The binder, a nanobody, covered an acidic helix of a DUF2703 domain-containing protein from Chloroflexota, along with the loop that follows it and the start of a strand. Nothing was tested at the bench: all structures and changes in binding came from computation.

Target sequence: MDIVVYMSPSCDHTDEILQLMEECLAECGVTTGYQTVETRDFEDAKEKKSLGCPTIRTNGVDIEYGPQEPEEYTSGCRYYNTLDGWKPMPPKNLIIGGIKRAQEKL

Starting nanobody: QVQLVESGGGLVQPGGSLRLSCAASGFTFSDYTMNWYRQVPGQGLEWVTSILVGGTPLYADSVKGRFTVSRDNPKSTVSLQMNSLKPEDTGVYYCMALERGTIGPPHWGQGTQVTVSS

Predicted complex (target, then binder):
């Protein structure tokens, strides 16, 4: 199972993203961890195919868009539509869903 | 070389308490999520609790309200206070360390036996 979190220095909530990831990993029983990848600017984000900070992929599949993700790459903040409005962090159930789908392929 | 050494296990009556400790060395302790797992006889390995890099504790539903996990980064130790112990808490308790933001093998201790019996 491969979990990658793309993050940018332009986003000021990096510790919150990592804490949320670690909560989700623990609750899903993941013992292999996750990798972080920095996207420093637009060109770096385009090369690495980041959809903004944070972008989270499990086995290469974006947790929100799945296999049909857009090709609109950026190093800026990525907003997620949640029950409480647009937030610069994914809701926990999206992350857990992505992890669980990846665990089923193991 | 990485080492995790658990201690504090033993035999206790139902309703009793134990305090487990895990002493860590060979890595930057403050960069790791620390975890407790248990091997229950006749069952697989079960997650019990975690304490995150920032100090936030997480608990399995079966132990919420009875167990308290804490970490002491200067001493490179994690502790598990287990209260109101039940026979179903019997097992070998393992400390496990997982580095934040890196894919790599977890580090496991050798375990400490907890037996809850009349």
């Amino acid at each position: 199972m491969d979990i990658v979190v793309y993050m940018s220095p332009s986003c000021d909530h990096t510790d919150e993203i990592l804490q949320l990831m670690e909560e989700c990993l623990a609750e899903c029983g993941v013992t292999t961890g996750y990798q972080t990848v920095e996207t420093r600017d637009f060109e770096d984000a385009k090369e690495k195919k980041s959809l903004g900070c944070p972008t989270i992929r499990t086995n290469g599949v974006d947790i929100e868009y799945g296999p049909q993700e857009p090709e609109e790459y950026t190093s800026g903040c990525r907003y997620y539509n949640t029950l409480d409005g647009w937030k610069p962090m994914p809701p926990k159930n999206l992350i857990i869903g992505g992890i669980k789908r990846a665990q089923e392929k193991l | 070389q990485v080492q995790l050494v658990e201690s504090g296990g033993g035999l206790v009556q139902p309703g009793g308490s134990l305090r487990l400790s895990c002493a860590a060395s060979g890595f930057t302790f403050s960069d790791y999520t620390m975890n407790w797992y248990r091997q229950v006889p006749g069952q697989g390995l079960e997650w019990v609790t975690s304490i995150l890099v920032g100090g936030t504790p997480l608990y399995a539903d079966s132990v919420k309200g009875r167990f308290t996990v804490s970490r002491d980064n200067p001493k490179s130790t994690v502790s598990l206070q287990m209260n109101s112990l039940k026979p179903e808490d019997t097992g070998v308790y393992y400390c496990m360390a997982l580095e934040r933001g890196t894919i790599g093998p977890p580090h496991w201790g050798q375990g400490t036996q907890v037996t809850v019996s009349s």

Residues are numbered sequentially along each chain, without an antibody numbering scheme. At the start, the binder's CDR2 lay against the helix, while its CDR3 reached from the helix to the target's Thr31–Thr36 stretch. Each trial made one or more swaps in the baseline, the best design up to that point.

The first trial combined T28K in CDR1 with P106E in CDR3, and predicted affinity fell sharply. The binder's Thr28 had made no lasting contact, whereas Pro106 had rested against the target's Thr31. The variant could not be placed reliably. A charge beside Thr31 may have been unwelcome, but the two swaps were not separated.

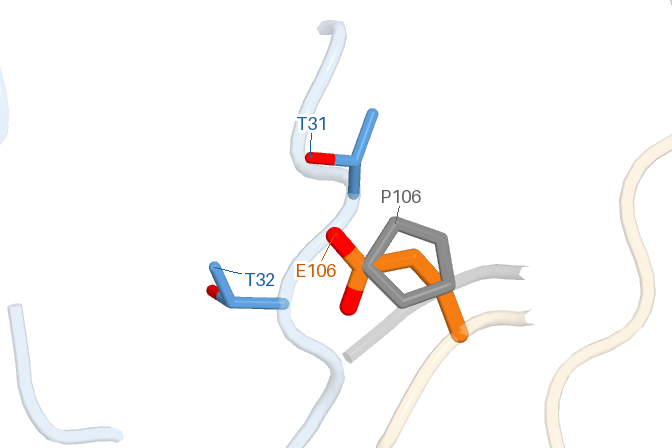
P106E beside the target's Thr31 and Thr32, with the old side chain gray, the new one orange and target residues blue. Each close-up shows one of several predicted models, with close polar atoms joined by dashes; the description keeps to bonds found in a majority of the models.

T33R, in CDR1, also brought a large fall in predicted affinity. The binder's Thr33 had only grazed the target's Glu22. Arginine could in principle pair with that acid, yet no dependable binding geometry emerged, perhaps because the long side chain lacked room.

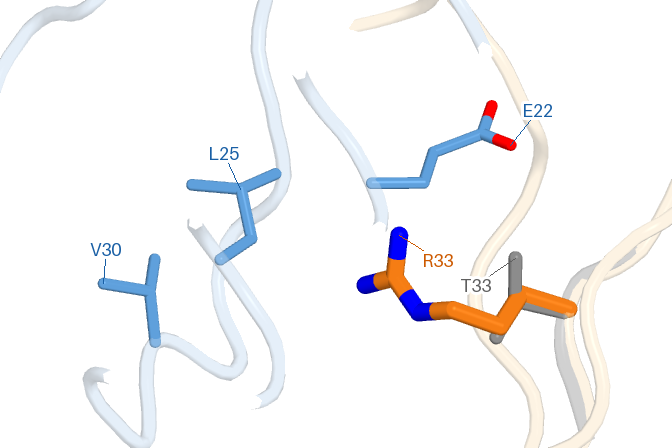
T33R overlaid on the baseline pose, with the target's Glu22, Leu25 and Val30.

With G101D and G104D together in CDR3, predicted affinity dropped steeply. The glycines had formed backbone hydrogen bonds with the target's Thr36 and Thr32, respectively, and the variant's position became uncertain. Aspartate adds bulk and charge and restricts the backbone, any of which could have disturbed so close an approach.

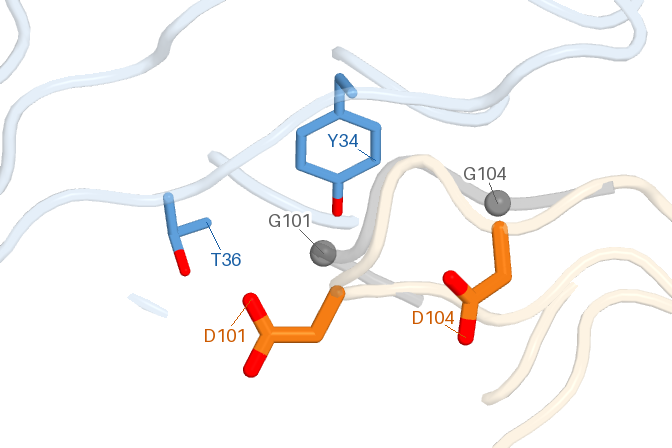
G101D and G104D overlaid on the baseline pose, with the target's Tyr34 and Thr36.

Next came T102V in CDR3, which raised predicted affinity. Both residues made the same backbone hydrogen bond with the target's Tyr34, so no new contact explained the gain. Valine replaces threonine's hydroxyl with a methyl group and favors an extended backbone, which may have suited this pairing. The variant became the baseline.

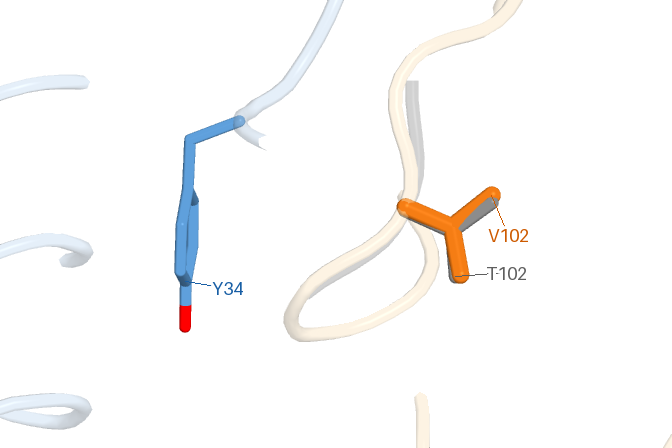
T102V beside the target's Tyr34.

Pairing L58F in CDR2 with L98S in CDR3 lowered predicted affinity greatly. The binder's Leu58 had lain against the target's Glu23, and Leu98 against Thr31. One swap added a rigid ring and the other removed nonpolar surface; either could explain why no convincing complex was found.

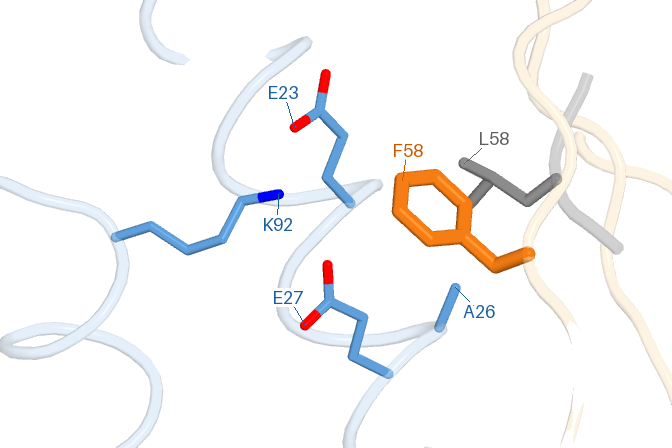
L58F with the target's Glu23, Ala26, Glu27 and Lys92.

The same positions then received L58N and L98T, and predicted affinity again fell far below the baseline. The model could not settle on an arrangement. Smaller polar residues probably covered the target's Glu23 and Thr31 less well than the leucines had, though their individual effects were unknown.

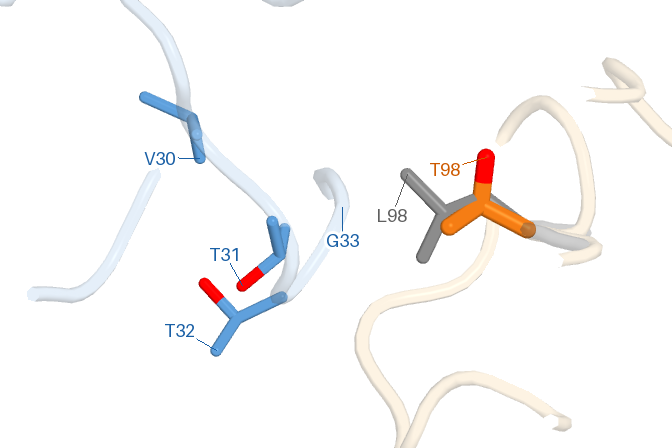
L98T overlaid on the baseline pose, with the target's Val30 through Gly33.

T56I in CDR2 and R100F in CDR3 together caused a steep decline in predicted affinity. The binder's Thr56 had hydrogen-bonded to the target's Gln19, while Arg100 had formed salt bridges with Asp15 and Glu22 and leaned on Leu18. Neither nonpolar replacement could supply those polar interactions, a plausible reason that the binding mode became unclear.

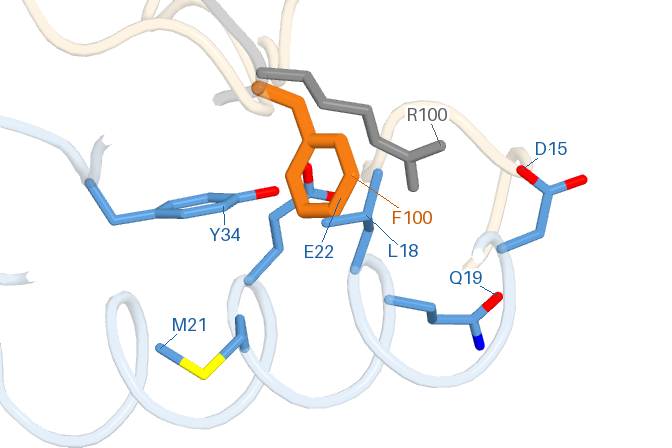
R100F overlaid on the baseline pose, with target residues including Asp15, Leu18 and Glu22.

Two conservative CDR3 swaps, L98V and V102I, made predicted affinity fall heavily. The binder's Leu98 had touched the target's Thr31 and Val102 had bonded to the backbone of Tyr34, but the variant had no trustworthy placement. Isoleucine can make the same backbone bond, so the shortening at position 98 was the likelier, though unproven, cause.

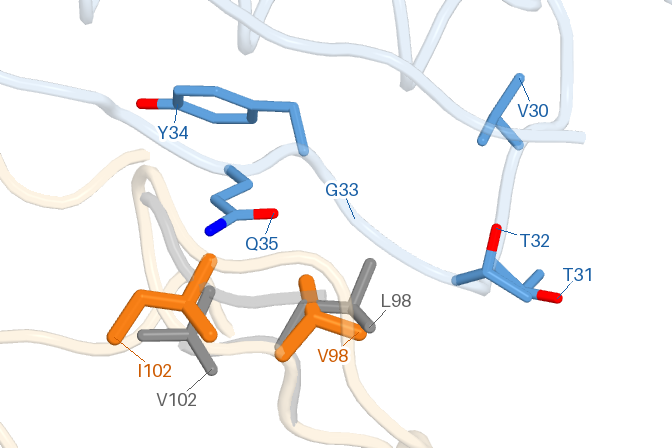
V102I and L98V overlaid on the baseline pose, with the target's Val30 through Gln35.

When L58F was combined with L98V, the fall in predicted affinity was again large. With the leucines facing the target's Glu23 and Thr31 replaced, the complex was poorly defined. Every trial altering the binder's Leu98 had now gone this way, although always with a second swap.

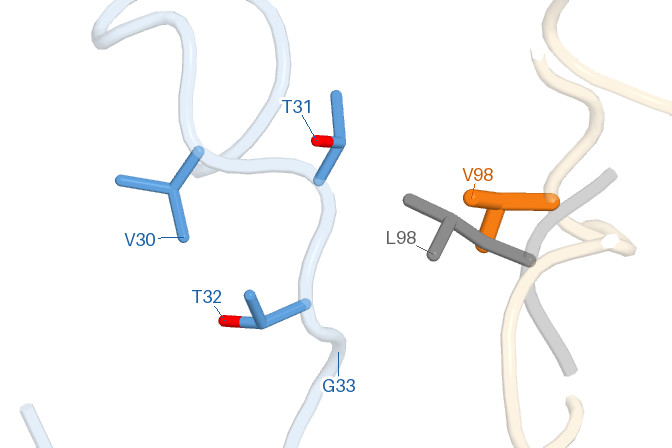
L98V with the target's Val30 through Gly33.

G54L in CDR2 left predicted affinity essentially unchanged. The glycine had made no persistent contact, and leucine reached the target's Asp15. Nonpolar surface set against a charged group may have offered little benefit, and the swap was not kept.

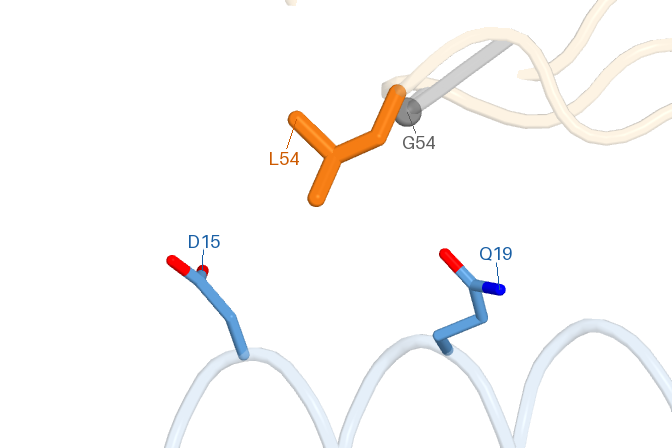
G54L near the target's Asp15 and Gln19.

Predicted affinity fell with V102E. The backbone bond to the target's Tyr34 survived, and the binder's Gly101 even gained a hydrogen bond to Thr36, so the contacts did not account for the loss. Glutamate favors an extended backbone less than valine does, and its charge may have been unsuitable near an acidic target.

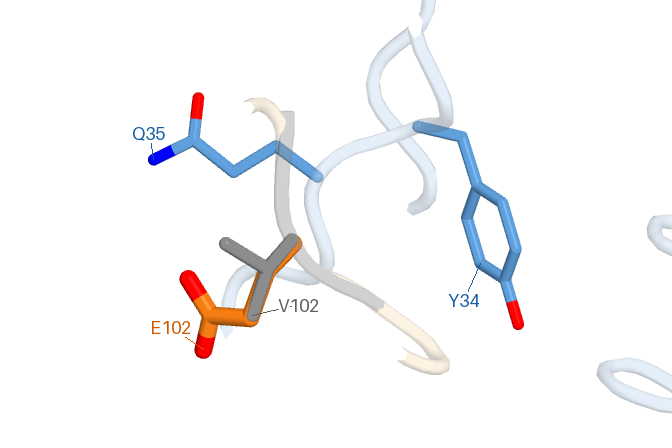
V102E beside the target's Tyr34 and Gln35.

G101A added just a methyl group, yet predicted affinity plunged. Alanine touched the target's Tyr34 but lost the backbone bond to Thr36, and a new hydrogen bond from the binder's Thr33 to the target's Glu22 did not compensate. This position apparently needed glycine's small size or backbone freedom.

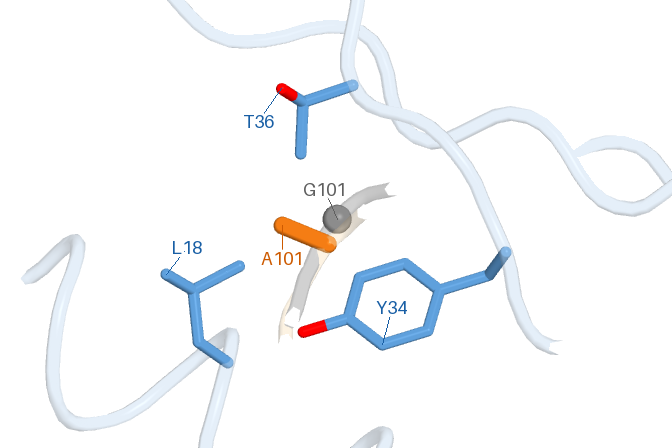
G101A with the target's Leu18, Tyr34 and Thr36.

L98Q, made alone, sharply reduced predicted affinity. Glutamine put a polar amide where leucine had met the target's Thr31, and no reliable complex was obtained. A change at this position was therefore sufficient to unsettle the modelled interface.

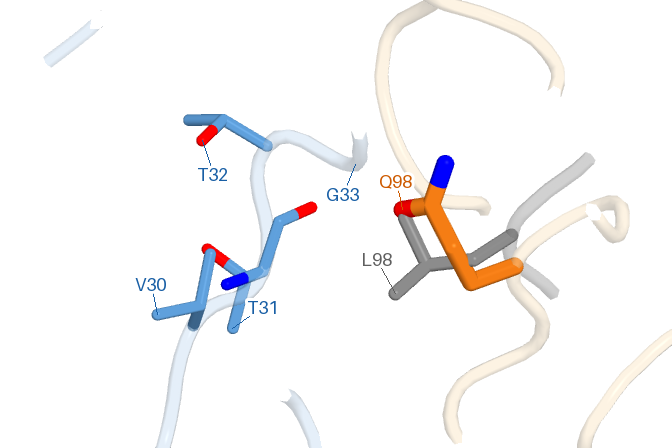
L98Q with the target's Val30 through Gly33.

After G104L, predicted affinity was much lower. The backbone bond to the target's Thr32 gave way to a glancing contact, and the binder's Pro106 lost its contact with Thr31, although Gly101 gained a hydrogen bond to Thr36. The added bulk seemed to push this end of CDR3 away from the target.

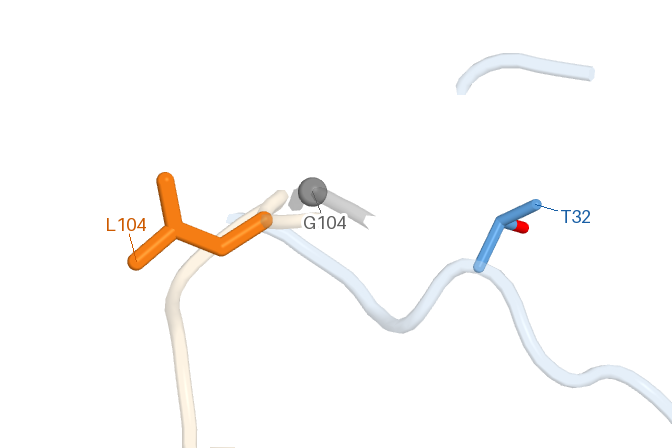
G104L beside the target's Thr32.

L98H produced another large fall in predicted affinity. With a polar ring replacing the leucine against the target's Thr31, the binder's placement was again doubtful. Together with the earlier variants, this suggested that the site required both leucine's reach and its nonpolar character.

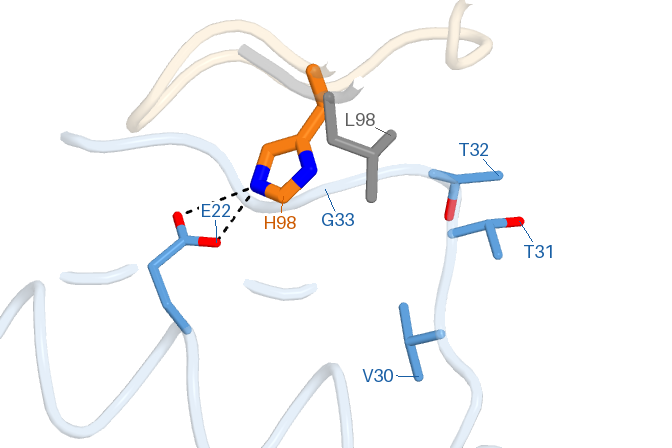
L98H with the target's Glu22 and Val30 through Gly33.

With P106G, predicted affinity rose. Glycine only brushed the target's Thr31, but the binder's framework residues Tyr37 and Trp108 now closed against that threonine, and Leu98 reached the target's Thr32. Removing the proline ring probably allowed a closer fit. This design became the baseline.

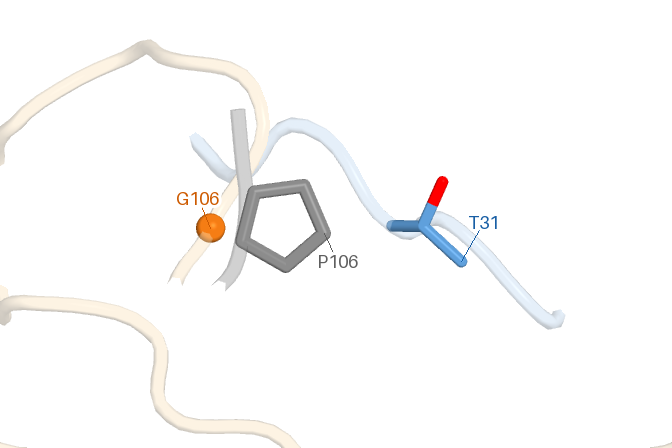
P106G beside the target's Thr31.

The CDR3 pair E99K and I103G raised predicted affinity further. Neither residue at position 99 held a contact. Gly103 gave up isoleucine's side-chain contacts with the target's Tyr34 and Gln35, kept the backbone bond to Tyr34 and added a hydrogen bond to Gln35. The binder's Gly101 also bonded to Gln35, and its Tyr37 to the backbone of the target's Gly29. Meanwhile, the binder's Leu98 lost contact with the target's Gly33, and Gly104 traded its backbone partner Thr32 for Gly33. A more pliable loop or a more positive charge could have helped, so neither swap alone earned the credit. Both were carried forward.

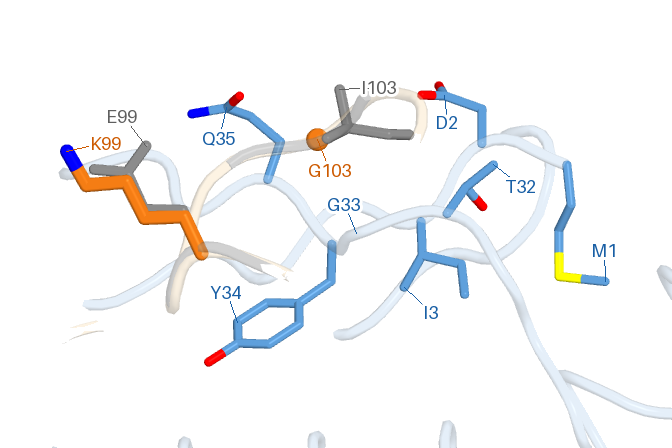
I103G and E99K, with target residues including Thr32, Gly33, Tyr34 and Gln35.

G104P sent predicted affinity far down. Gly104 had shared a backbone hydrogen bond with the target's Gly33, and the variant could not be positioned with confidence. Proline lacks an amide hydrogen and constrains the chain, so it probably disrupted this pairing.

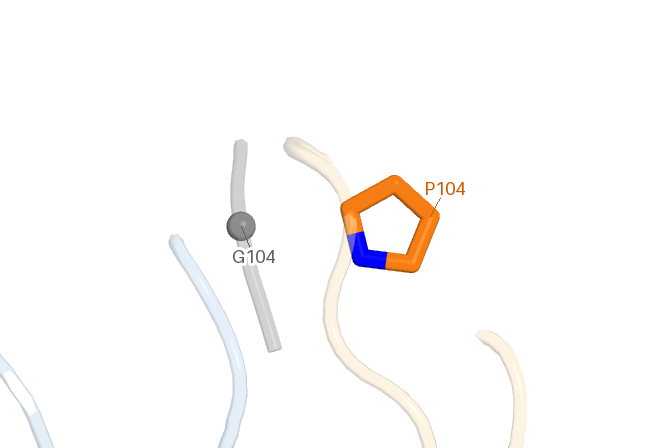
G104P, with no target residue close enough to be drawn.

The best design overall carried E99K, T102V, I103G and P106G. Its predicted affinity was far above that of the starting nanobody, and its interface was modelled with confidence.

Final nanobody: QVQLVESGGGLVQPGGSLRLSCAASGFTFSDYTMNWYRQVPGQGLEWVTSILVGGTPLYADSVKGRFTVSRDNPKSTVSLQMNSLKPEDTGVYYCMALKRGVGGPGHWGQGTQVTVSS

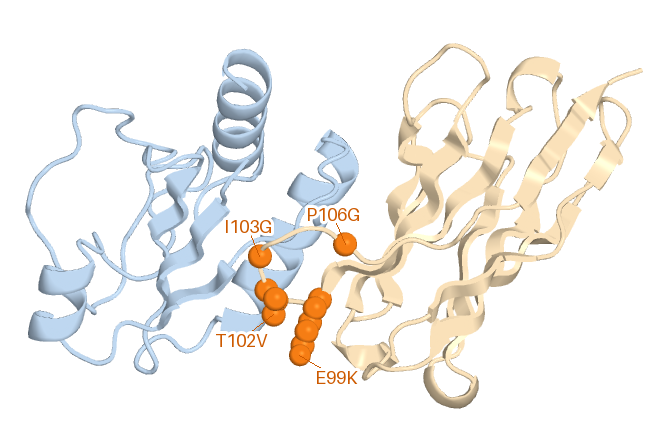
The final complex, with the target pale blue, the binder pale orange and side chains that differ from the start as orange spheres.

Overall, the predictions favored a CDR3 that paired its backbone closely with the target's Thr31–Thr36 stretch. That meant glycine at binder positions 101, 104 and 106, valine at 102, and possibly glycine at 103, which was tested only alongside Lys99. They also favored leucine at 98, which surrounded the target's Thr31 together with the binder's Tyr37, Met96 and Trp108.

On the helix, the favored design kept the binder's Arg100 paired with the target's Glu22 and Thr56 bonded to Gln19, with Trp47, Leu52 and Leu58 providing nonpolar cover, although none of these was tested alone. The changes to avoid, by these predictions, were side chains at binder positions 101 and 104, polar or shorter replacements for Leu98, arginine at 33 and glutamate at 102.